Student: The target is a transglutaminase-like domain-containing protein from Neisseriaceae: MLLLLIGSLLFACAGKTQAEALTICYHYGCSKSASFFPAADTRDEVAALFKQVASAPEERAAISLAVQRLYREAAQHAPIASDKGGNLADGTADGRMDCVDHSQNDTTFLHYLARQGLLQHHRVADTVWRAPWIIDLHYASRIIETADDSNWVVDSWFFDFGHEPVIVPYQLWKKGYHP

The starting design is a 77-residue minibinder: RRHHELTDDEVSERFRDMRANHPNQYHELARLLHQFKNGELSYEETRREILRLFREHPEVFDEELEEGLLRFLRRQQ

Modelled complex:
């Protein structure tokens, strides 16, 4: 009497693999950080921004609004709502962000958009820096338009918390662009 | 012997490296340069302070950086 036990190959249904947390920097130079998983309403609102995109300029507009929305979510997890545009020397609020914080955070958000499959006209590239007056170091995120390899800077540093970032051509930004 | 004359971009790259690797010396130098830019120091006052800082920290500052930086500042007065 032969009993064959055919062992079921249990495919562990990995339940939904949880997306990696987003880590944001604040308090100048990434001296503090906070991590969060974007809430479902944030994810859905961000994805909706890209539904009608049909061109690279429209995608840049959607990226700008998406970065703004992701900062609003991040403010639920870190005291960044007090951030003022630019590097203010007074440093009086705990949640201030300098250009190192802004460039890191914008890059984190851009990579999130790419991982969600939302970017059809751009790819995320390494950050850039400028110093048009030799010591005035400034850093920002970069995207590359895939159709023509043009470089665009995404920079949230110029305005107070809650404002959209600027998205401008790299060559304009490198020369000392200021809105 | 002739050494490489740094361009303004190369001087700025040296400051980027200095900010990362020698932040105290970077901030001291940045303060002097901002004071010059704002008119709080003359060129000669700024030059003297830069030379003092460079002599105090030869492991951070070299002749190429000194010459390149002072050349830039002379153009700004």

How does it sit on the target?

Tutor: Every structure and binding effect here is a computed estimate, presumably reasonable, and none is a measurement. Three binder helices gather around a target loop running from Trp133 to Leu137. On helix 1, Val11, Ser12 and Phe15 meet target Ile134; Ser12, Glu13 and Arg16 lie against target Trp129 on the adjoining strand; and Arg19 reaches target Leu137. On helix 2, Tyr26, Ala30 and Leu33 surround target Ile135. Lys37 joins Phe72 and Gln76 of helix 4 around target Trp133.

Student: What does K37S do to this binder?

Tutor: Predicted binding is weaker. Lys37 rests against target Trp133, and with serine the model cannot place the binder reliably. Serine may be too short to cover the indole ring. The starting design remains the current lead.

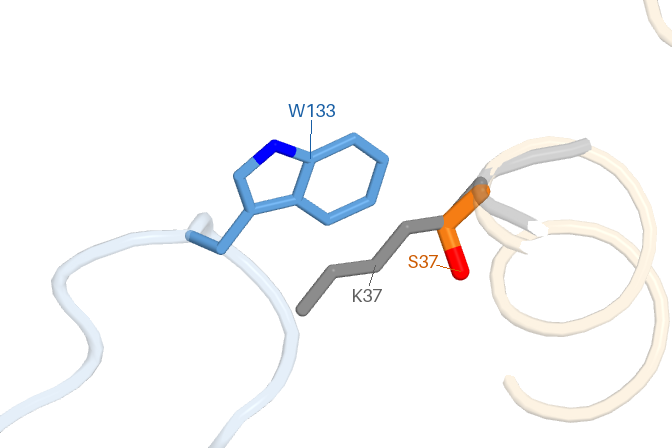
K37S beside target Trp133, overlaid on the earlier pose, with the old side chain gray, the new one orange and the target blue. The close-ups each come from a single predicted structure, whose polar contacts are dashed; a bond that most other predictions lack is treated as absent in the text.

Student: What about A30R?

Tutor: Predicted binding is much stronger, and this variant becomes the current lead. Alanine touches only target Ile135. Arginine keeps that contact, reaches target Leu88 and forms a salt bridge with target Asp136, so length and positive charge probably both help. Elsewhere, binder Asp8 meets target Ile134, while binder Arg19 gains a salt bridge to target Asp98 and a hydrogen bond to the target backbone at Leu137.

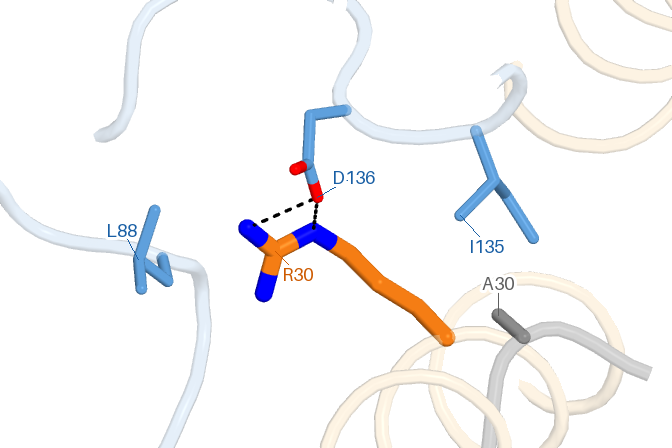
A30R with target Leu88, Ile135 and Asp136.

Student: With Arg30 in place, how does Y26H fare?

Tutor: It is far less likely to bind, by the model. Tyr26 lies against target Ile135 and Leu137 and hydrogen-bonds to the Ile135 backbone. Histidine, apparently lacking the reach, makes no lasting contact. Binder Arg19 also loses its salt bridge and its packing against target Leu137.

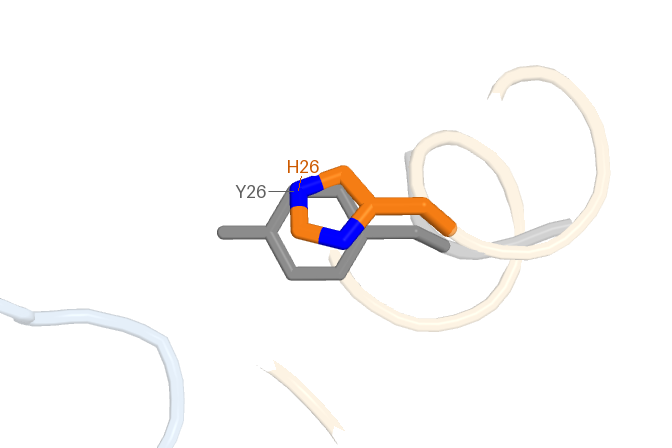
Y26H, with the old binder overlaid on the new pose.

Student: And Q76F, on helix 4?

Tutor: That edit is predicted to be harmful. Glutamine and phenylalanine both touch target Trp133, so the contacts don't explain the drop. Placing one aromatic ring beside another does not guarantee a gain.

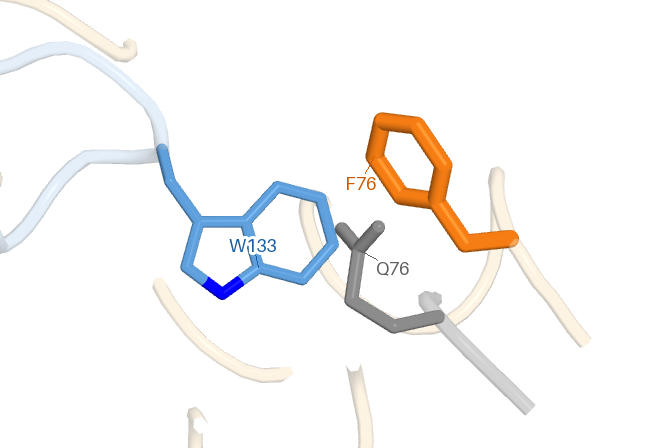
Q76F beside target Trp133.

Student: What happens when R19E reverses a charge?

Tutor: The variant is less likely to bind, by the model. Glutamate still touches target Leu137 and finds a hydrogen bond to target Tyr139, but the salt bridge to Asp98 and the bond to the Leu137 backbone disappear. A negative charge probably sits poorly near that target aspartate.

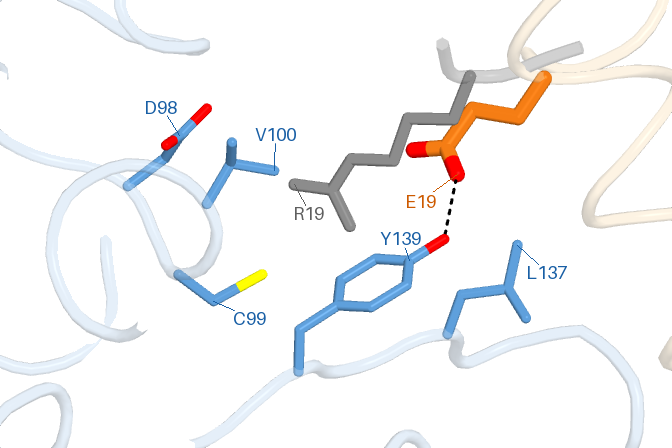
R19E with target Asp98, Val100, Leu137 and Tyr139.

Student: How about K37F?

Tutor: Predicted binding is much weaker. Lysine's contact with target Trp133 gives way to an uncertain binder position, so no new contacts can be trusted. Perhaps a rigid ring cannot fit where the flexible, charged lysine does.

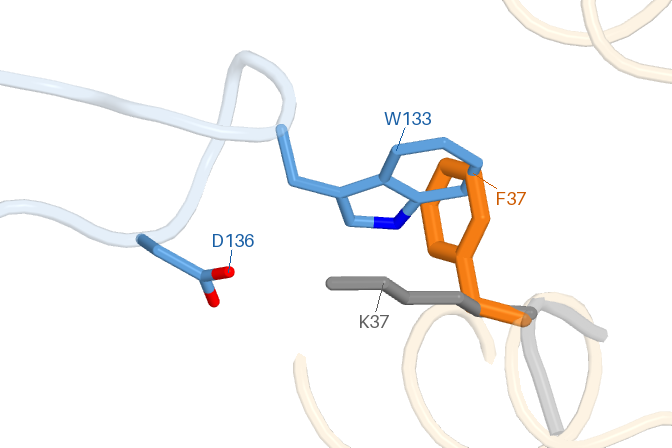
K37F overlaid on the earlier pose, near target Trp133 and Asp136.

Student: What does phenylalanine do in L33F?

Tutor: It is predicted to be harmless, with no clear gain, so the current lead keeps leucine. Leu33 touches target Ile135, and the ring adds Ile134. Binder Arg30 gains a hydrogen bond to the target's Leu137 backbone but trades its Asp136 salt bridge for simple contact, and binder His34 loses a hydrogen bond to that aspartate. The gains and losses may cancel.

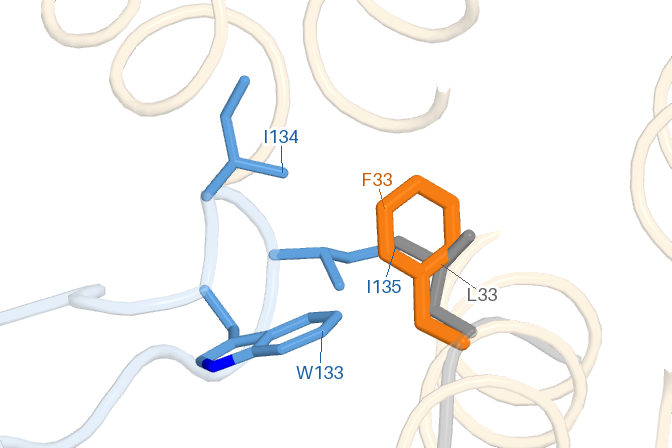
L33F with target Trp133, Ile134 and Ile135, the old binder overlaid on the new pose.

Student: And Y26V?

Tutor: Binding is predicted to weaken. Valine only grazes target Ile135, and its side chain cannot supply tyrosine's hydrogen bond. Contacts along helix 1 change too: Asp9 meets target Trp129, Arg16 leaves it, and Arg19 lets go of target Leu137. Both replacements suggest that tyrosine's long ring and hydroxyl matter.

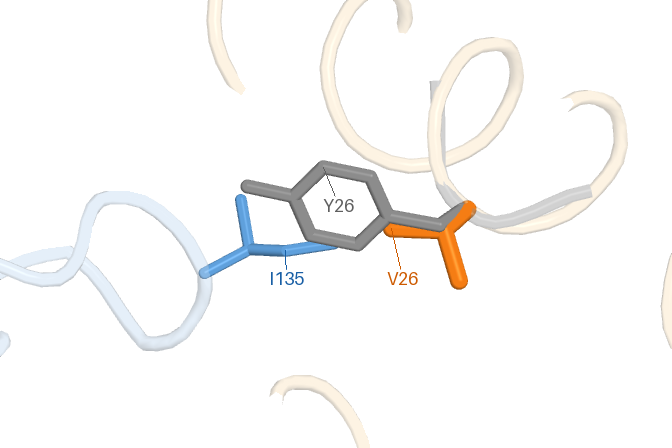
Y26V near target Ile135, with the old binder overlaid on the new pose.

Student: How does R19Y compare with the current lead?

Tutor: Predicted binding is about the same, so Arg19 stays. Tyrosine gives up the salt bridge and backbone bond, but hydrogen-bonds to target Asp98 and lies against target Val100, Leu137 and Tyr139. Taken with glutamate, this suggests that the position needs a partner for Asp98, which need not be charged.

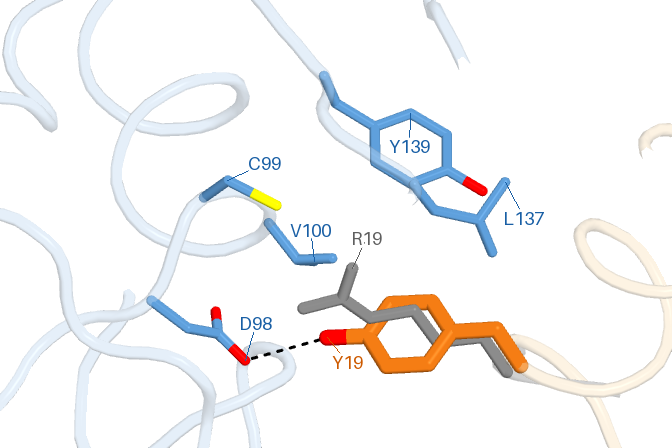
R19Y with target Asp98, Val100, Leu137 and Tyr139.

Student: S12A removes a hydroxyl. What follows?

Tutor: The model predicts a harmful effect. Alanine touches target Trp129 and Ile134 but loses serine's hydrogen bond to the Ile134 backbone. That bond probably helps hold the loop against helix 1 while satisfying a polar group among greasy neighbors.

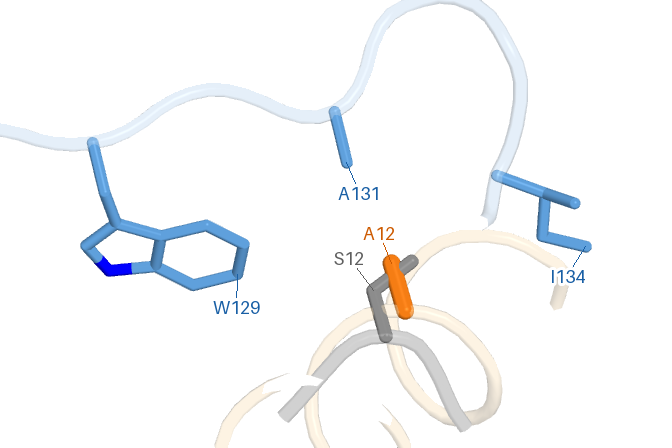
S12A with target Trp129, Ala131 and Ile134.

Student: What about R16Y, one turn along?

Tutor: By the model, this variant is less likely to bind. Arg16 spans target Trp129, Leu137 and Tyr139. Tyrosine keeps only Leu137 of these, adding target Val100 and a hydrogen bond to Asp98. Meanwhile, binder Ser12 loses Trp129, and binder Arg19 loses its Asp98 salt bridge and Leu137 packing. The new contacts seem to come at the neighbors' expense.

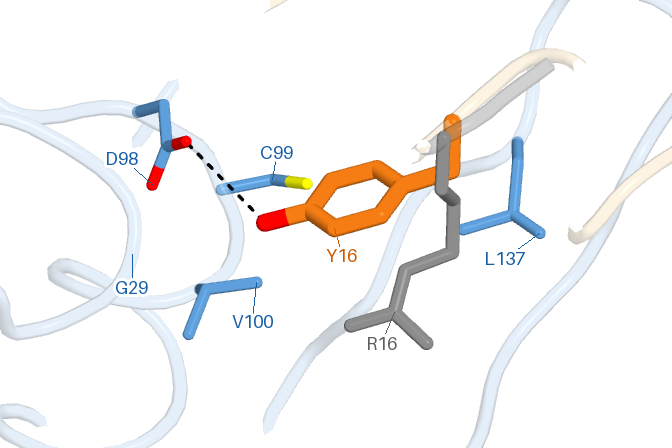
R16Y with target Asp98, Val100 and Leu137, the old binder overlaid on the new pose.

Student: And K37G?

Tutor: It is predicted to be very harmful. Glycine has no side chain to lay against target Trp133, it tends to loosen helices, and the binder finds no dependable placement. Since serine and phenylalanine also fare poorly, lysine's mix of length, flexibility and charge seems to suit this spot.

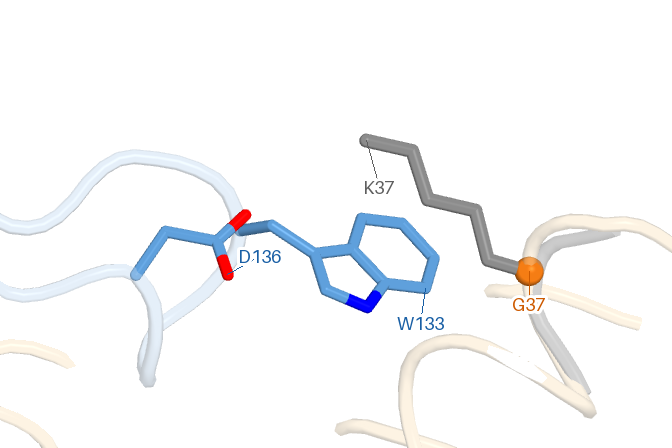
K37G overlaid on the earlier pose, near target Trp133 and Asp136.

Student: What does L33M do?

Tutor: Predicted binding is essentially unchanged, and the edit is not kept. Methionine retains target Ile135 and adds Trp133. As with phenylalanine, target Asp136 loses its hydrogen bond to binder His34, and its salt bridge with binder Arg30 becomes simple contact. This position appears to tolerate several sizable hydrophobic side chains.

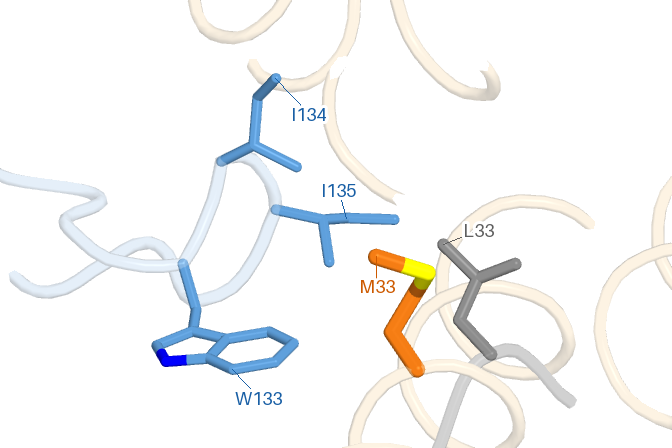
L33M with target Trp133, Ile134 and Ile135.

Student: How does R16L fare?

Tutor: It gives weaker predicted binding. Leucine touches target Trp129, Leu137 and Tyr139 just as arginine does, so the contacts offer no explanation. One possibility is that arginine's positive charge interacts favorably with the aromatic rings.

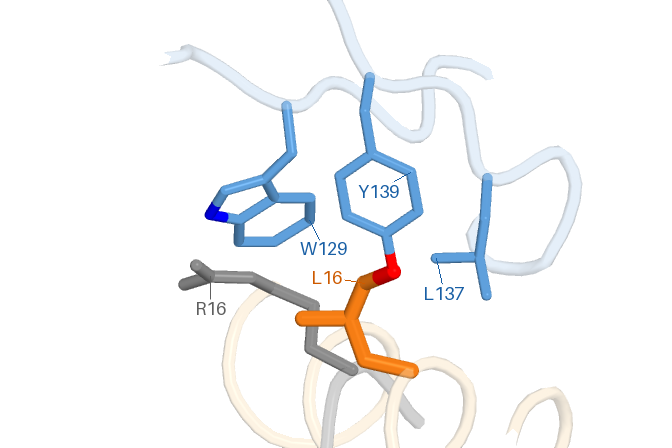
R16L with target Trp129, Leu137 and Tyr139.

Student: What about H27F?

Tutor: Predicted binding is stronger, and the edit joins A30R in the current lead. Histidine only brushes target Leu88 and Ala89, whereas phenylalanine settles against Ala89. Binder Leu73 also gains contact with target Trp133. A nonpolar ring plausibly suits the leucine and alanine better than a polar one.

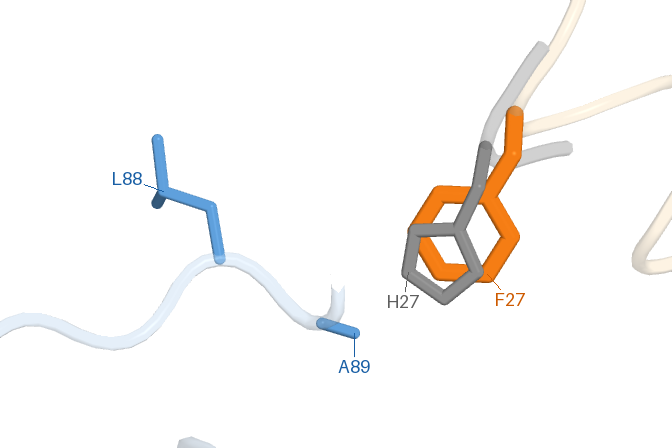
H27F beside target Leu88 and Ala89.

Student: And D9V on top of those?

Tutor: It is predicted to be helpful and is carried forward too. Neither aspartate nor valine touches the target consistently, so contacts don't account for the gain. Removing a negative charge might help indirectly, but that is a guess.

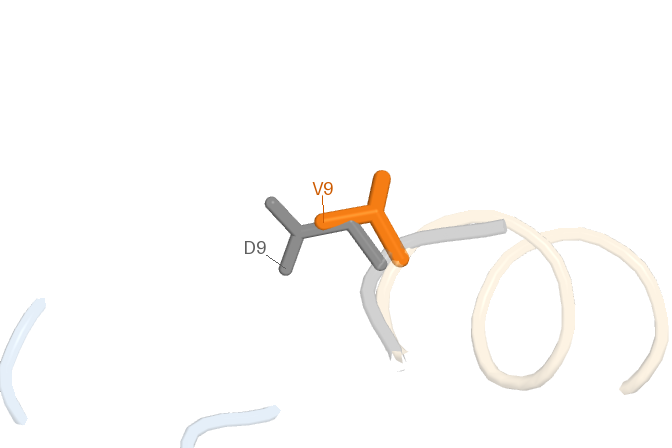
D9V, with no target residue close enough to be drawn.

Student: What happens with R30M?

Tutor: The model makes this variant far less likely to bind. In the current lead, Arg30 lies against target Ile135 and Asp136 and hydrogen-bonds to the Leu137 backbone. With methionine, the binder's placement becomes uncertain. Methionine is long but, like alanine, has no charge or side-chain hydrogen-bond donor, which suggests that arginine's tip matters. Arg30 stays.

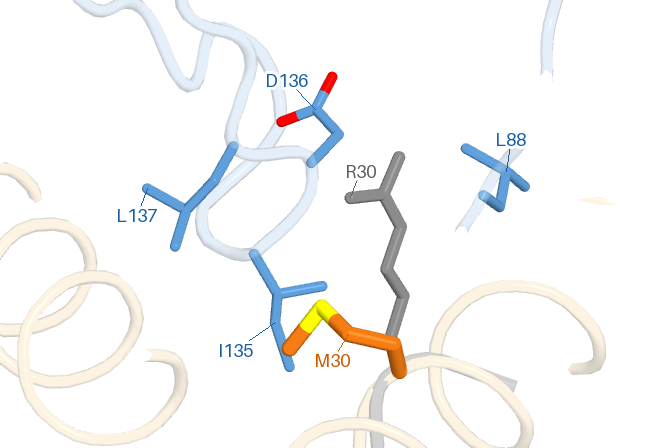
R30M overlaid on the earlier pose, with target Leu88, Ile135, Asp136 and Leu137.

Student: Which design ranks best overall?

Tutor: A30R/H27F/D9V, which has a confidently modelled interface and much stronger predicted binding than the start: RRHHELTDVEVSERFRDMRANHPNQYFELRRLLHQFKNGELSYEETRREILRLFREHPEVFDEELEEGLLRFLRRQQ

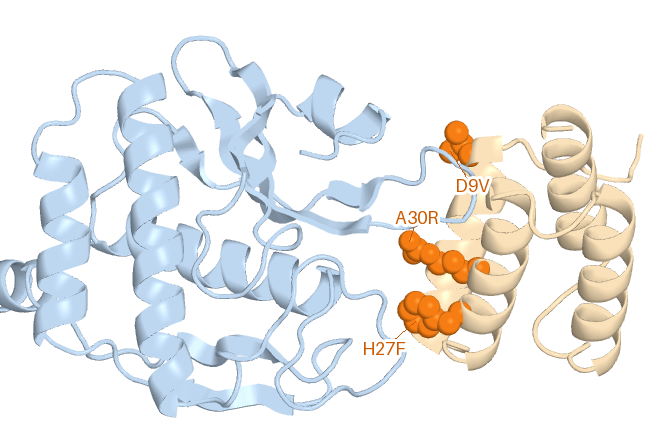
The final complex, with the target pale blue, the binder pale orange and the A30R/H27F/D9V side chains as orange spheres.

Student: So what does this target want from a binder?

Tutor: The predictions favor a largely hydrophobic cradle for the target's Trp133, Ile134 and Ile135. The binder builds it from Val11, Phe15, Tyr26, Leu29, Leu33, Phe36, Phe72 and Leu73, with Lys37 and Gln76 also flanking the tryptophan. They favor hydrogen bonds to that loop's backbone as well, from a small serine at binder position 12, a tyrosine at 26 and a long, charged arginine at 30.

Around this center, the model prefers arginine at 16 against target Trp129, arginine or tyrosine at 19 to engage target Asp98, and phenylalanine at 27 beside target Leu88 and Ala89. Valine outranks aspartate at 9, while 33 accepts leucine, methionine or phenylalanine.

The predictions argue against removing those backbone bonds, placing an acid near target Asp98, or exchanging binder Lys37 for something tiny or for phenylalanine. They also discourage assuming that greasier is better: at binder positions 16, 30, 37 and 76, the long polar side chain outranks each hydrophobic replacement tried.